# Reading an antibody interface on an LprI-like domain

The target is a lysozyme inhibitor LprI-like N-terminal domain-containing protein from Paracoccaceae; the sequence may cover just one domain. Its site is mostly helical, with an acidic stretch followed by basic residues and a loop to one side.

Target: MTRPILSATLLCLWALPALSQTPDCANTMVQYELNICAEMDWQEADDDLNRAYKEVMAEMKAMDTNLPPELQGAEDALRSAQRAWIDYRDANCSTAGFQMRGGSAERLVVYGCLRQMTLERTEELRALVAF

Starting antibody Fv: VH: EVQLLESGGGVVQPGGSLRLSCAASGFTLSNHTMNWVRQAPGRGLEWVSAIRRRDGSTYYADSVKGRFTISRDNSKNTLYLQMNSLRAEDTAVYYCAKHSVQLLDSGVTIVMDYWGQGTLVTVSS VL: DIVMTQSPLSLPVTPGEPASISCRSSQSLLNTIGRNRLDWYLQKPGQSPQLLIYLASNRLSGVPDRFSGSGSGTDFTLKISRVEAEDVGVYYCMQSFVWPYTFGQGTRLEIK

Backbone model:
């Protein structure tokens, strides 16, 4: 008859880490965190783009209201341009990511490309209504 | 441990001013977009203002634009809301709220997931 | 500003039964990244709001799997497969697509 010895073997090392999911983007040197920070930067640029697009779309709709029906099309043209730009952005930045293909820095290059193109598109959109 | 502690609420007359504070601990304030959200008694939630991480860009609801100013003091790790020209309709519990990153299979996203307990502002003549 | 419209505004439910809350936005919440910027919050009595669902369908860690979110573009739904007493409170949808962020009016879930 054997009694099990009570052993408190604790395998704390396998617990899911309670990591901060938001890195210190001003100071990090860790590639994984740099990739997160770059994606956050792209998402903030996208937020700004969506605001600019909303503002410019309102102006395009107003322009169409002031045109005879046979001359309207500003809203549709802007919508088509934006859809084409999104497809171009994604393909272009996928291409840029091939500089670091398979490496931990590939995502960093892709997000940097996405951010830059998004900032430039925001400027282009705002220029459409800068009269 | 992330903590957000609002203070500075109280009773003020219409046209008065008040400054709310939100003391942050467990994280660096300037690394996160921070928000003020209010709730009038018995009413729903209304977003009031935000200050963006890093560059400090500010955004306001139309109902408070020109009267309220969001700011932060990074050395004190504290968020502020300066409220001027207060009106009866500004009566509410004011919450500060923090953005955080959530990991996805396909990347990351940013959510407003940590809220303080709120501080009551009453604008009454 | 993007208007968020919830229905119903009041939702009495018998414990153990399902609940469904609709949220409609005045414009699409789908961003250029392909994500629906719609979040669900619960405010329990006497408490601060707590995030339940983000990006329309993702449960925050610790949220029971009886909560599910769905929808895209302008129409979104929160479902509770089997309501429990602890689920009482006011449910809000919120758009985080563009500043200013806006909430729905709230849906008060109560036990019959």
């Amino acid at each position: 008859m054997t009694r099990p010895i009570l052993s408190a073997t604790l395998l704390c090392l396998w617990a899911l880490p309670a990591l901060s999911q938001t890195p210190d983007c001003a100071n990090t040197m860790v590639q994984y965190e740099l990739n997160i920070c770059a994606e956050m930067d792209w998402q903030e640029a996208d937020d700004d783009l969506n605001r600019a697009y909303k503002e410019v779309m309102a102006e395009m709709k107003a322009m169409d209201t002031n045109l005879p029906p046979e001359l309207q099309g500003a809203e549709d043209a802007l919508r088509s341009a934006q859809r084409a730009w999104i497809d171009y952005r994604d393909a272009n930045c996928s291409t840029a990511g091939f500089q670091m293909r398979g490496g931990s820095a590939e995502r960093l290059v892709v997000y940097g490309c996405l951010r830059q193109m998004t900032l430039e598109r925001t400027e282009e959109l705002r220029a459409l209504v800068a009269f | 441990e992330v903590q957000l502690l609002e203070s500075g609420g109280g009773v003020v007359q219409p046209g008065g001013s008040l400054r709310l504070s939100c003391a942050a601990s467990g994280f660096t304030l300037s690394n996160h977009t921070m928000n003020w959200v209010r709730q009038a008694p018995g009413r729903g939630l209304e977003w009031v203002s935000a200050i963006r991480r890093r560059d400090g860009s500010t955004y306001y609801a139309d109902s408070v634009k020109g009267r309220f100013t969001i700011s932060r003091d990074n050395s004190k790790n504290t968020l502020y809301l300066q409220m001027n020209s207060l009106r009866a309709e500004d009566t509410a519990v004011y919450y500060c709220a923090k953005h955080s990153v959530q990991l996805l299979d396909s990347g990351v996203t940013i959510v407003m997931d940590y809220w303080g307990q709120g501080t009551l502002v009453t604008v009454s003549s | 500003d993007i208007v968020m419209t919830q229905s119903p505004l009041s939702l009495p439910v018998t414990p153990g039964e399902p609940a469904s809350i609709s949220c409609r936005s005045s414009q699409s919440l789908l961003n250029t990244i392909g994500r629906n910027r719609l979040d669900w919050y619960l405010q329990k009595p006497g408490q601060s709001p707590q995030l339940l669902i983000y990006l329309a369908s993702n449960r925050l860690s610790g949220v029971p799997d009886r909560f599910s979110g769905s929808g895209s573009g302008t129409d979104f739904t929160l479902k509770i497969s089997r309501v429990e007493a602890e689920d009482v409170g006011v449910y809000y949808c919120m758009q985080s697509f563009v500043w200013p962020y806006t909430f729905g009016q709230g849906t008060r879930l109560e036990i019959k």

Residues are numbered sequentially along each chain. Antibody residues are marked heavy-chain or light-chain; the partners they contact are the target's. All structures and binding outcomes here are computed, not measured. Each variant is compared with the baseline, the best design so far.

## Variant 1

Heavy-chain R52 forms a salt bridge with D48, while heavy-chain V108 rests against I36 and E39 and hydrogen-bonds through its backbone to E39 and Q43. What does heavy-chain R52K/V108F do?

Prediction: Computed binding goes down sharply, and no reliable pose emerges. Phenylalanine may crowd the helix, though the lysine could share the blame.

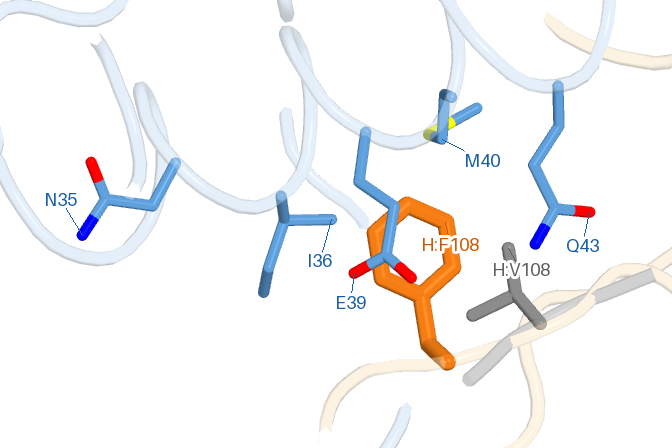
Heavy-chain V108F near target I36, E39 and Q43, with the old side chain gray, the new one orange and target residues blue. Throughout, dashed lines are the polar contacts of just the one model drawn; the text goes by what most predictions agree on, which may be fewer bonds.

## Variant 2

Heavy-chain R54 pairs with D41, heavy-chain I110 touches M40, light-chain V98 touches N50, and light-chain S96 has no steady partner. How does heavy-chain R54S/I110T with light-chain S96A/V98Y fare?

Prediction: Computed binding goes up, making this the baseline. The serine hydrogen-bonds to E44 and the threonine retains M40. The tyrosine spans N50, R51 and K54, hydrogen-bonding to the last. Heavy-chain R52 also gains a salt bridge to E44. Broader coverage plausibly helps, but no mutation is isolated.

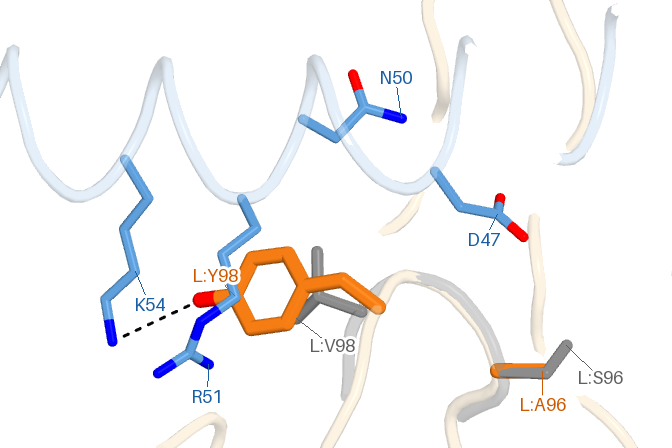
Light-chain V98Y/S96A with target N50, R51 and K54.

## Variant 3

Heavy-chain V101 lies against T22 and M40, and heavy-chain V108 against I36 and E39. Heavy-chain S54 bonds to E44, and light-chain Y98 covers N50, R51 and K54. What follows from heavy-chain S54N/V101Y/V108P with light-chain Y98T?

Prediction: Computed binding goes far down, leaving the pose uncertain. Proline cannot donate a backbone hydrogen bond, which may matter at heavy-chain 108.

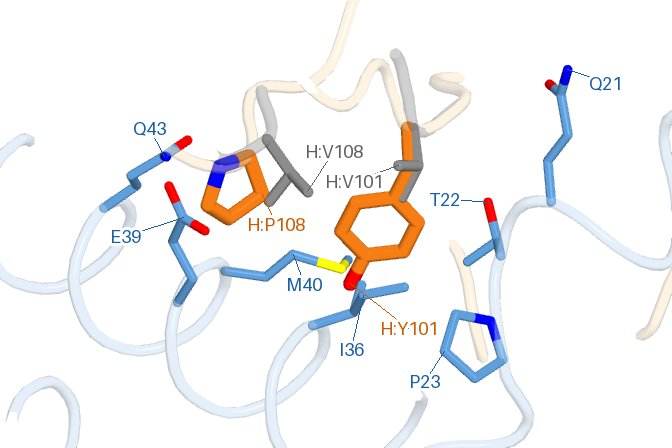
Heavy-chain V108P/V101Y laid onto the earlier pose, near target T22, I36, E39 and M40.

## Variant 4

Light-chain T32 hydrogen-bonds to D46 and R89 and touches I86. Light-chain R35 pairs with E39, light-chain W99 bonds to R51 through its backbone, and heavy-chain F27 has no regular contact. What about heavy-chain F27L with light-chain T32S/R35K/W99P?

Prediction: Computed binding goes down. Serine keeps the hydrogen bonds but loses packing against D46, proline keeps the R51 bond, and lysine gives up the E39 salt bridge. These losses may add up.

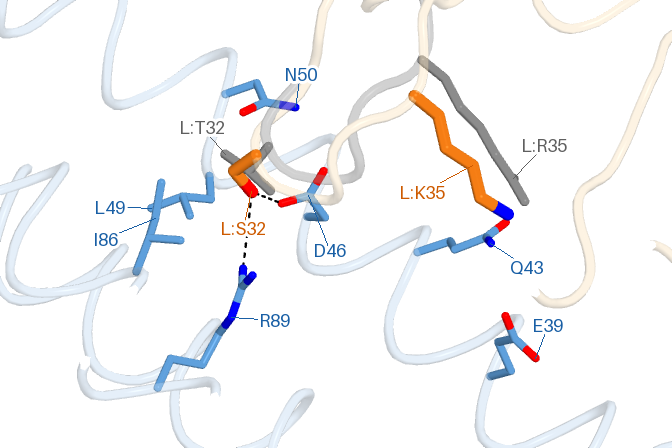
Light-chain T32S/R35K near target E39, D46, I86 and R89.

## Variant 5

Heavy-chain N31 grazes the T22–C25 loop, heavy-chain V101 meets T22 and M40, and heavy-chain G26 lacks a steady partner. Light-chain R35 pairs with E39. Where does heavy-chain G26Q/N31S/V101E with light-chain R35A lead?

Prediction: Computed binding goes down steeply, without a dependable pose. Placing a carboxylate against M40 on an acidic face is one likely cost.

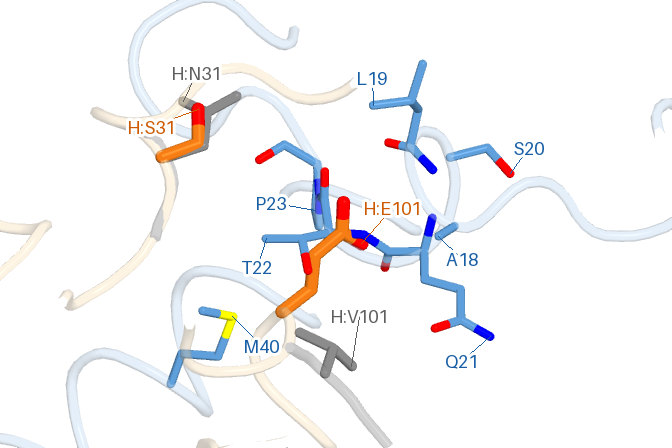
Heavy-chain V101E/N31S laid onto the earlier pose, near target T22, P23 and M40.

## Variant 6

Light-chain I33 sits against W42, Q43 and D46, beside light-chain T32 and its bonds to D46 and R89. Heavy-chain S54 bonds to E44; heavy-chain F27 has no lasting contact. What happens with heavy-chain F27H/S54D and light-chain T32S/I33Y?

Prediction: The pose shifts and computed binding goes down heavily. The aspartate pairs with R115 but sits close to D41, and the tyrosine loses Q43. Heavy-chain R52 loses its D48 salt bridge, and heavy-chain R53 its E44 bridge. Repulsion may be dislodging this loop.

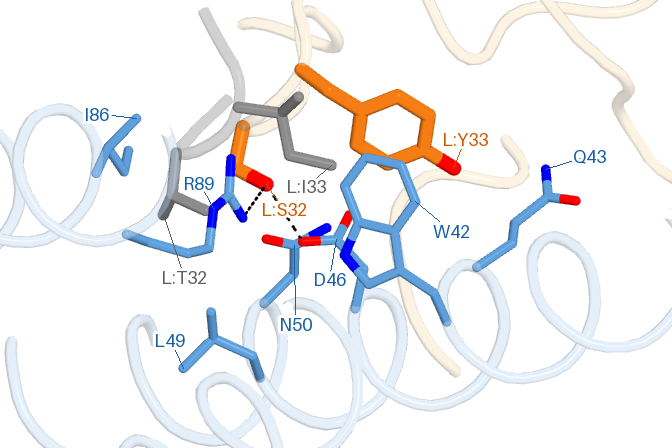
Light-chain T32S/I33Y near target W42, Q43, D46 and R89.

## Variant 7

Heavy-chain R52 bridges E44 and D48, and light-chain Y98 covers N50, R51 and K54. How do heavy-chain R52K and light-chain Y98G compare?

Prediction: Computed binding goes down, despite new hydrogen bonds elsewhere. Lysine pairs with D48 but no longer with E44, and glycine merely brushes D47. Arginine's forked tip and tyrosine's broad ring probably both contribute.

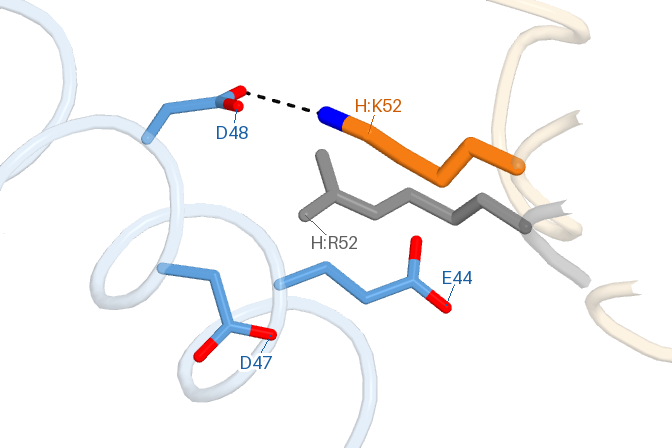
Heavy-chain R52K near target E44, D47 and D48.

## Variant 8

Heavy-chain S100 skims T22, and heavy-chain V108 leans on I36 and E39. Light-chain T32 bonds to D46 and R89, and light-chain I33 contacts W42, Q43 and D46. What comes of heavy-chain S100T/V108T with light-chain T32A/I33Q?

Prediction: Down goes computed binding, by a wide margin. The threonine at heavy-chain 108 and the glutamine add hydrogen bonds to E39, but packing against I36 disappears. Alanine loses the D46 and R89 bonds, and light-chain N31 also releases D46. The new polar contacts apparently cannot compensate.

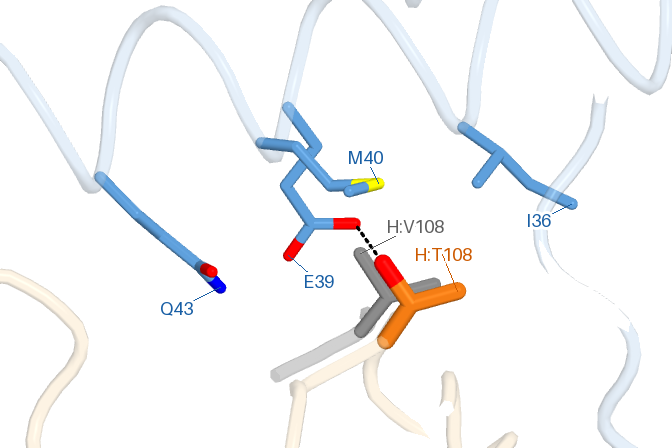
Heavy-chain V108T near target I36, E39 and Q43.

## Variant 9

Light-chain N31 hydrogen-bonds to D46, and light-chain R37 forms a salt bridge with D47. What is the effect of light-chain N31Y/R37V?

Prediction: Computed binding goes far down, and the antibody cannot be placed reliably. Both acids presumably lose their partners, and valine offers no charge in return.

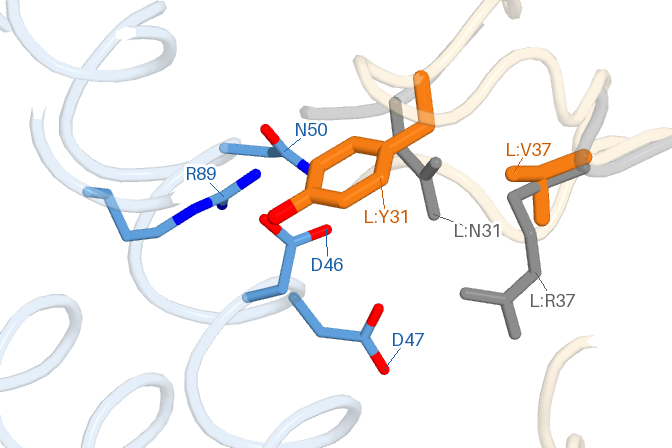
Light-chain N31Y/R37V laid onto the earlier pose, near target D46 and D47.

## Variant 10

Heavy-chain R53 lies against M40 and bridges D41 and E44. Light-chain Y98 hydrogen-bonds to K54. What do heavy-chain R53T and light-chain Y98F bring?

Prediction: No trustworthy pose results, and computed binding goes down sharply. Threonine lacks arginine's reach and charge, probably a greater loss than the tyrosine's hydroxyl.

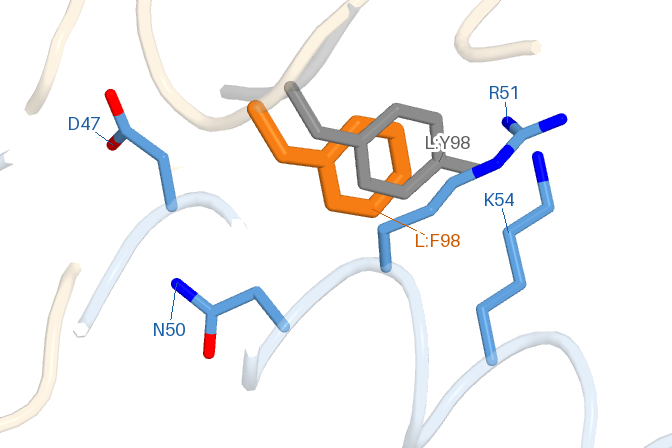
Light-chain Y98F near target N50, R51 and K54.

## Variant 11

Heavy-chain S57 has no steady partner, and light-chain R35 pairs with E39. How does heavy-chain S57K with light-chain R35K turn out?

Prediction: Computed binding goes up, and both mutations join the baseline. Heavy-chain K57 forms a salt bridge with D48, despite nearby R126, and heavy-chain Y59 gains a hydrogen bond to D48. Light-chain K35 only grazes E39 and Q43. The gains at D48 seem to outweigh the lost bridge, so R35K alone may not explain variant 4.

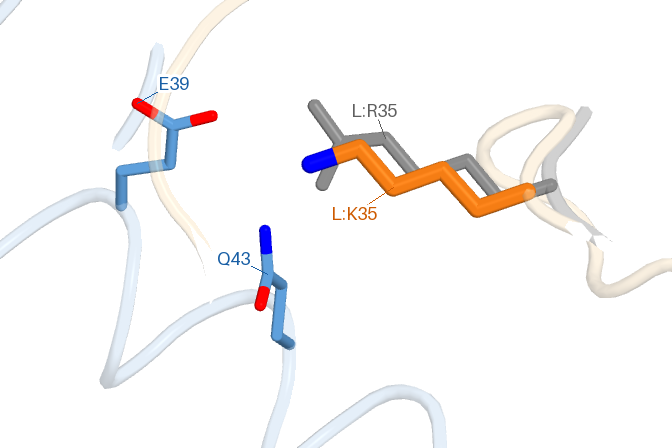
Light-chain R35K near target E39 and Q43.

## Variant 12

Heavy-chain N31 now bonds to the backbone of T22, P23 and C25, while heavy-chain H99 has no regular contact. Light-chain Q27 bonds to K54, and light-chain W99 skims R51. What results from heavy-chain N31I/H99E with light-chain Q27W/W99H?

Prediction: Computed binding goes up, so this becomes the baseline. Light-chain W27 spreads over Y53, K54 and M57, light-chain I2 meets K54, and light-chain H99 makes a backbone bond to R51. Heavy-chain I31 retains only D24, and heavy-chain T110 loses M40. The tryptophan's broad packing is a plausible source of the gain, though it is not tested alone.

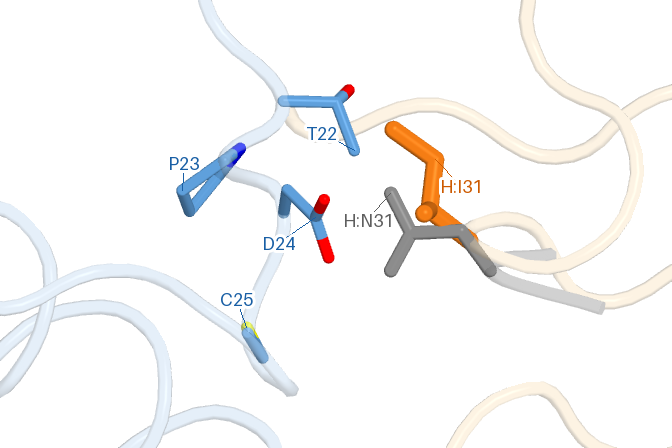
Heavy-chain N31I beside target T22, P23, D24 and C25.

## Variant 13

Heavy-chain V108 touches I36 and E39. Light-chain I33 meets W42, Q43 and D46, light-chain Y98 covers D47, N50, R51 and K54, and light-chain H99 bonds to R51. What about heavy-chain V108W with light-chain I33M/Y98W/H99F?

Prediction: Computed binding goes down steeply, with no convincing pose. Larger side chains may overfill these contacts, as suspected for heavy-chain V108F.

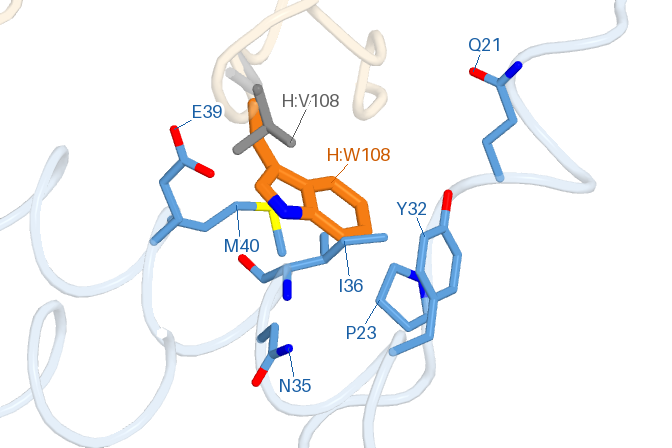
Heavy-chain V108W laid onto the earlier pose, near target I36, E39 and M40.

## Variant 14

Heavy-chain V108 rests on I36 and E39, light-chain I33 on W42, Q43 and D46, and light-chain F97 on N50. Heavy-chain Q102 lacks a steady contact. How does heavy-chain Q102S/V108N with light-chain I33K/F97N perform?

Prediction: The pose is unresolved and computed binding goes far down. Polar replacements probably sacrifice the close packing these nonpolar side chains supply.

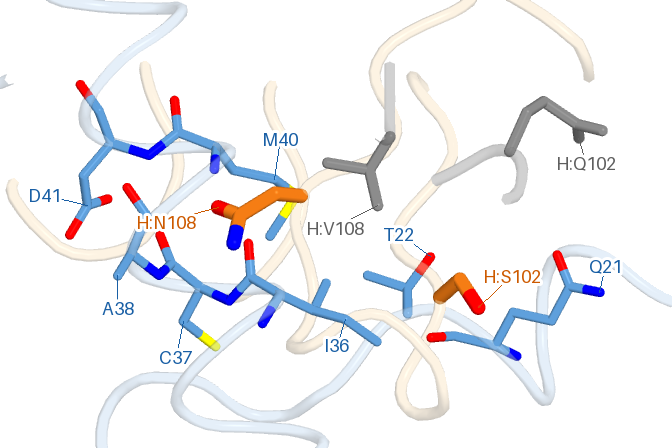
Heavy-chain V108N/Q102S laid onto the earlier pose, near target Q21, I36 and M40.

## Variant 15

Heavy-chain S54 bonds to E44, and heavy-chain V101 contacts Q21, T22 and M40. Light-chain Y98 covers D47, N50, R51 and K54, and light-chain H99 bonds to R51. What follows from heavy-chain S54R/V101I with light-chain Y98V/H99Y?

Prediction: Computed binding goes down. Arginine regains D41 but approaches R115, and heavy-chain K57 and Y59 both release D48. Isoleucine loses T22 and M40, valine loses D47 and K54, and the new tyrosine only brushes R51. The restored salt bridge apparently cannot offset these losses.

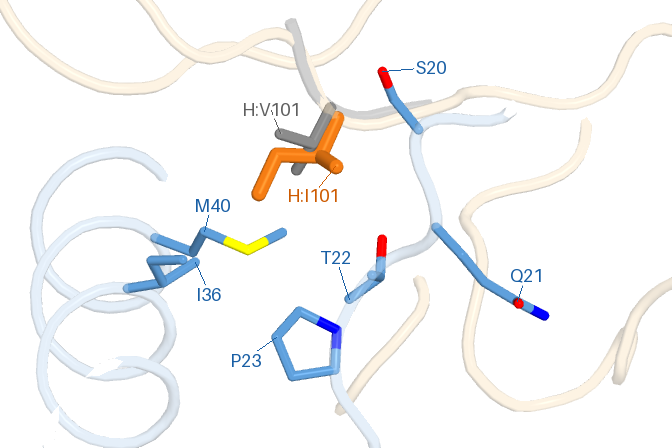
Heavy-chain V101I near target S20, Q21, T22 and M40.

## What the target wants

Variant 12 is the best overall, with a confidently modelled interface and computed binding far above the start. It carries heavy-chain N31I/R54S/S57K/H99E/I110T and light-chain Q27W/R35K/S96A/V98Y/W99H.

Final design: VH: EVQLLESGGGVVQPGGSLRLSCAASGFTLSIHTMNWVRQAPGRGLEWVSAIRRSDGKTYYADSVKGRFTISRDNSKNTLYLQMNSLRAEDTAVYYCAKESVQLLDSGVTTVMDYWGQGTLVTVSS VL: DIVMTQSPLSLPVTPGEPASISCRSSWSLLNTIGKNRLDWYLQKPGQSPQLLIYLASNRLSGVPDRFSGSGSGTDFTLKISRVEAEDVGVYYCMQAFYHPYTFGQGTRLEIK

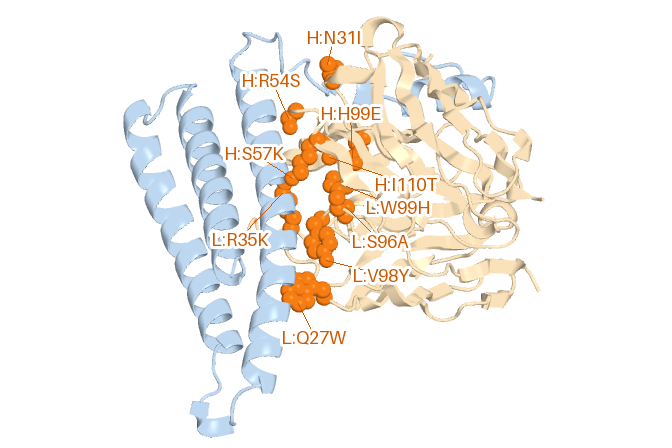
The final complex, with the target pale blue, the binder pale orange and side chains that differ from the start as orange spheres.

Since mutations always come in groups, preferences at single positions are inferences. The predictions favor positive charge facing D41, E44, D47 and D48: arginine at heavy-chain 52 and 53 and light-chain 37, and lysine at heavy-chain 57. Small, neutral serine suits heavy-chain 54, between the target's opposing charges.

They also favor compact nonpolar side chains, with valine at heavy-chain 101 and 108 against M40 and I36, and isoleucine at light-chain 33 against W42. Light-chain T32 supplies hydrogen bonds to D46 and R89. Large rings fit farther along the helix, where light-chain W27, F97 and Y98 cover the stretch from D47 to M57.

The predictions argue against placing acids near the acidic stretch, stripping its basic partners, shrinking light-chain Y98, or putting bulky, polar or proline residues at heavy-chain 108.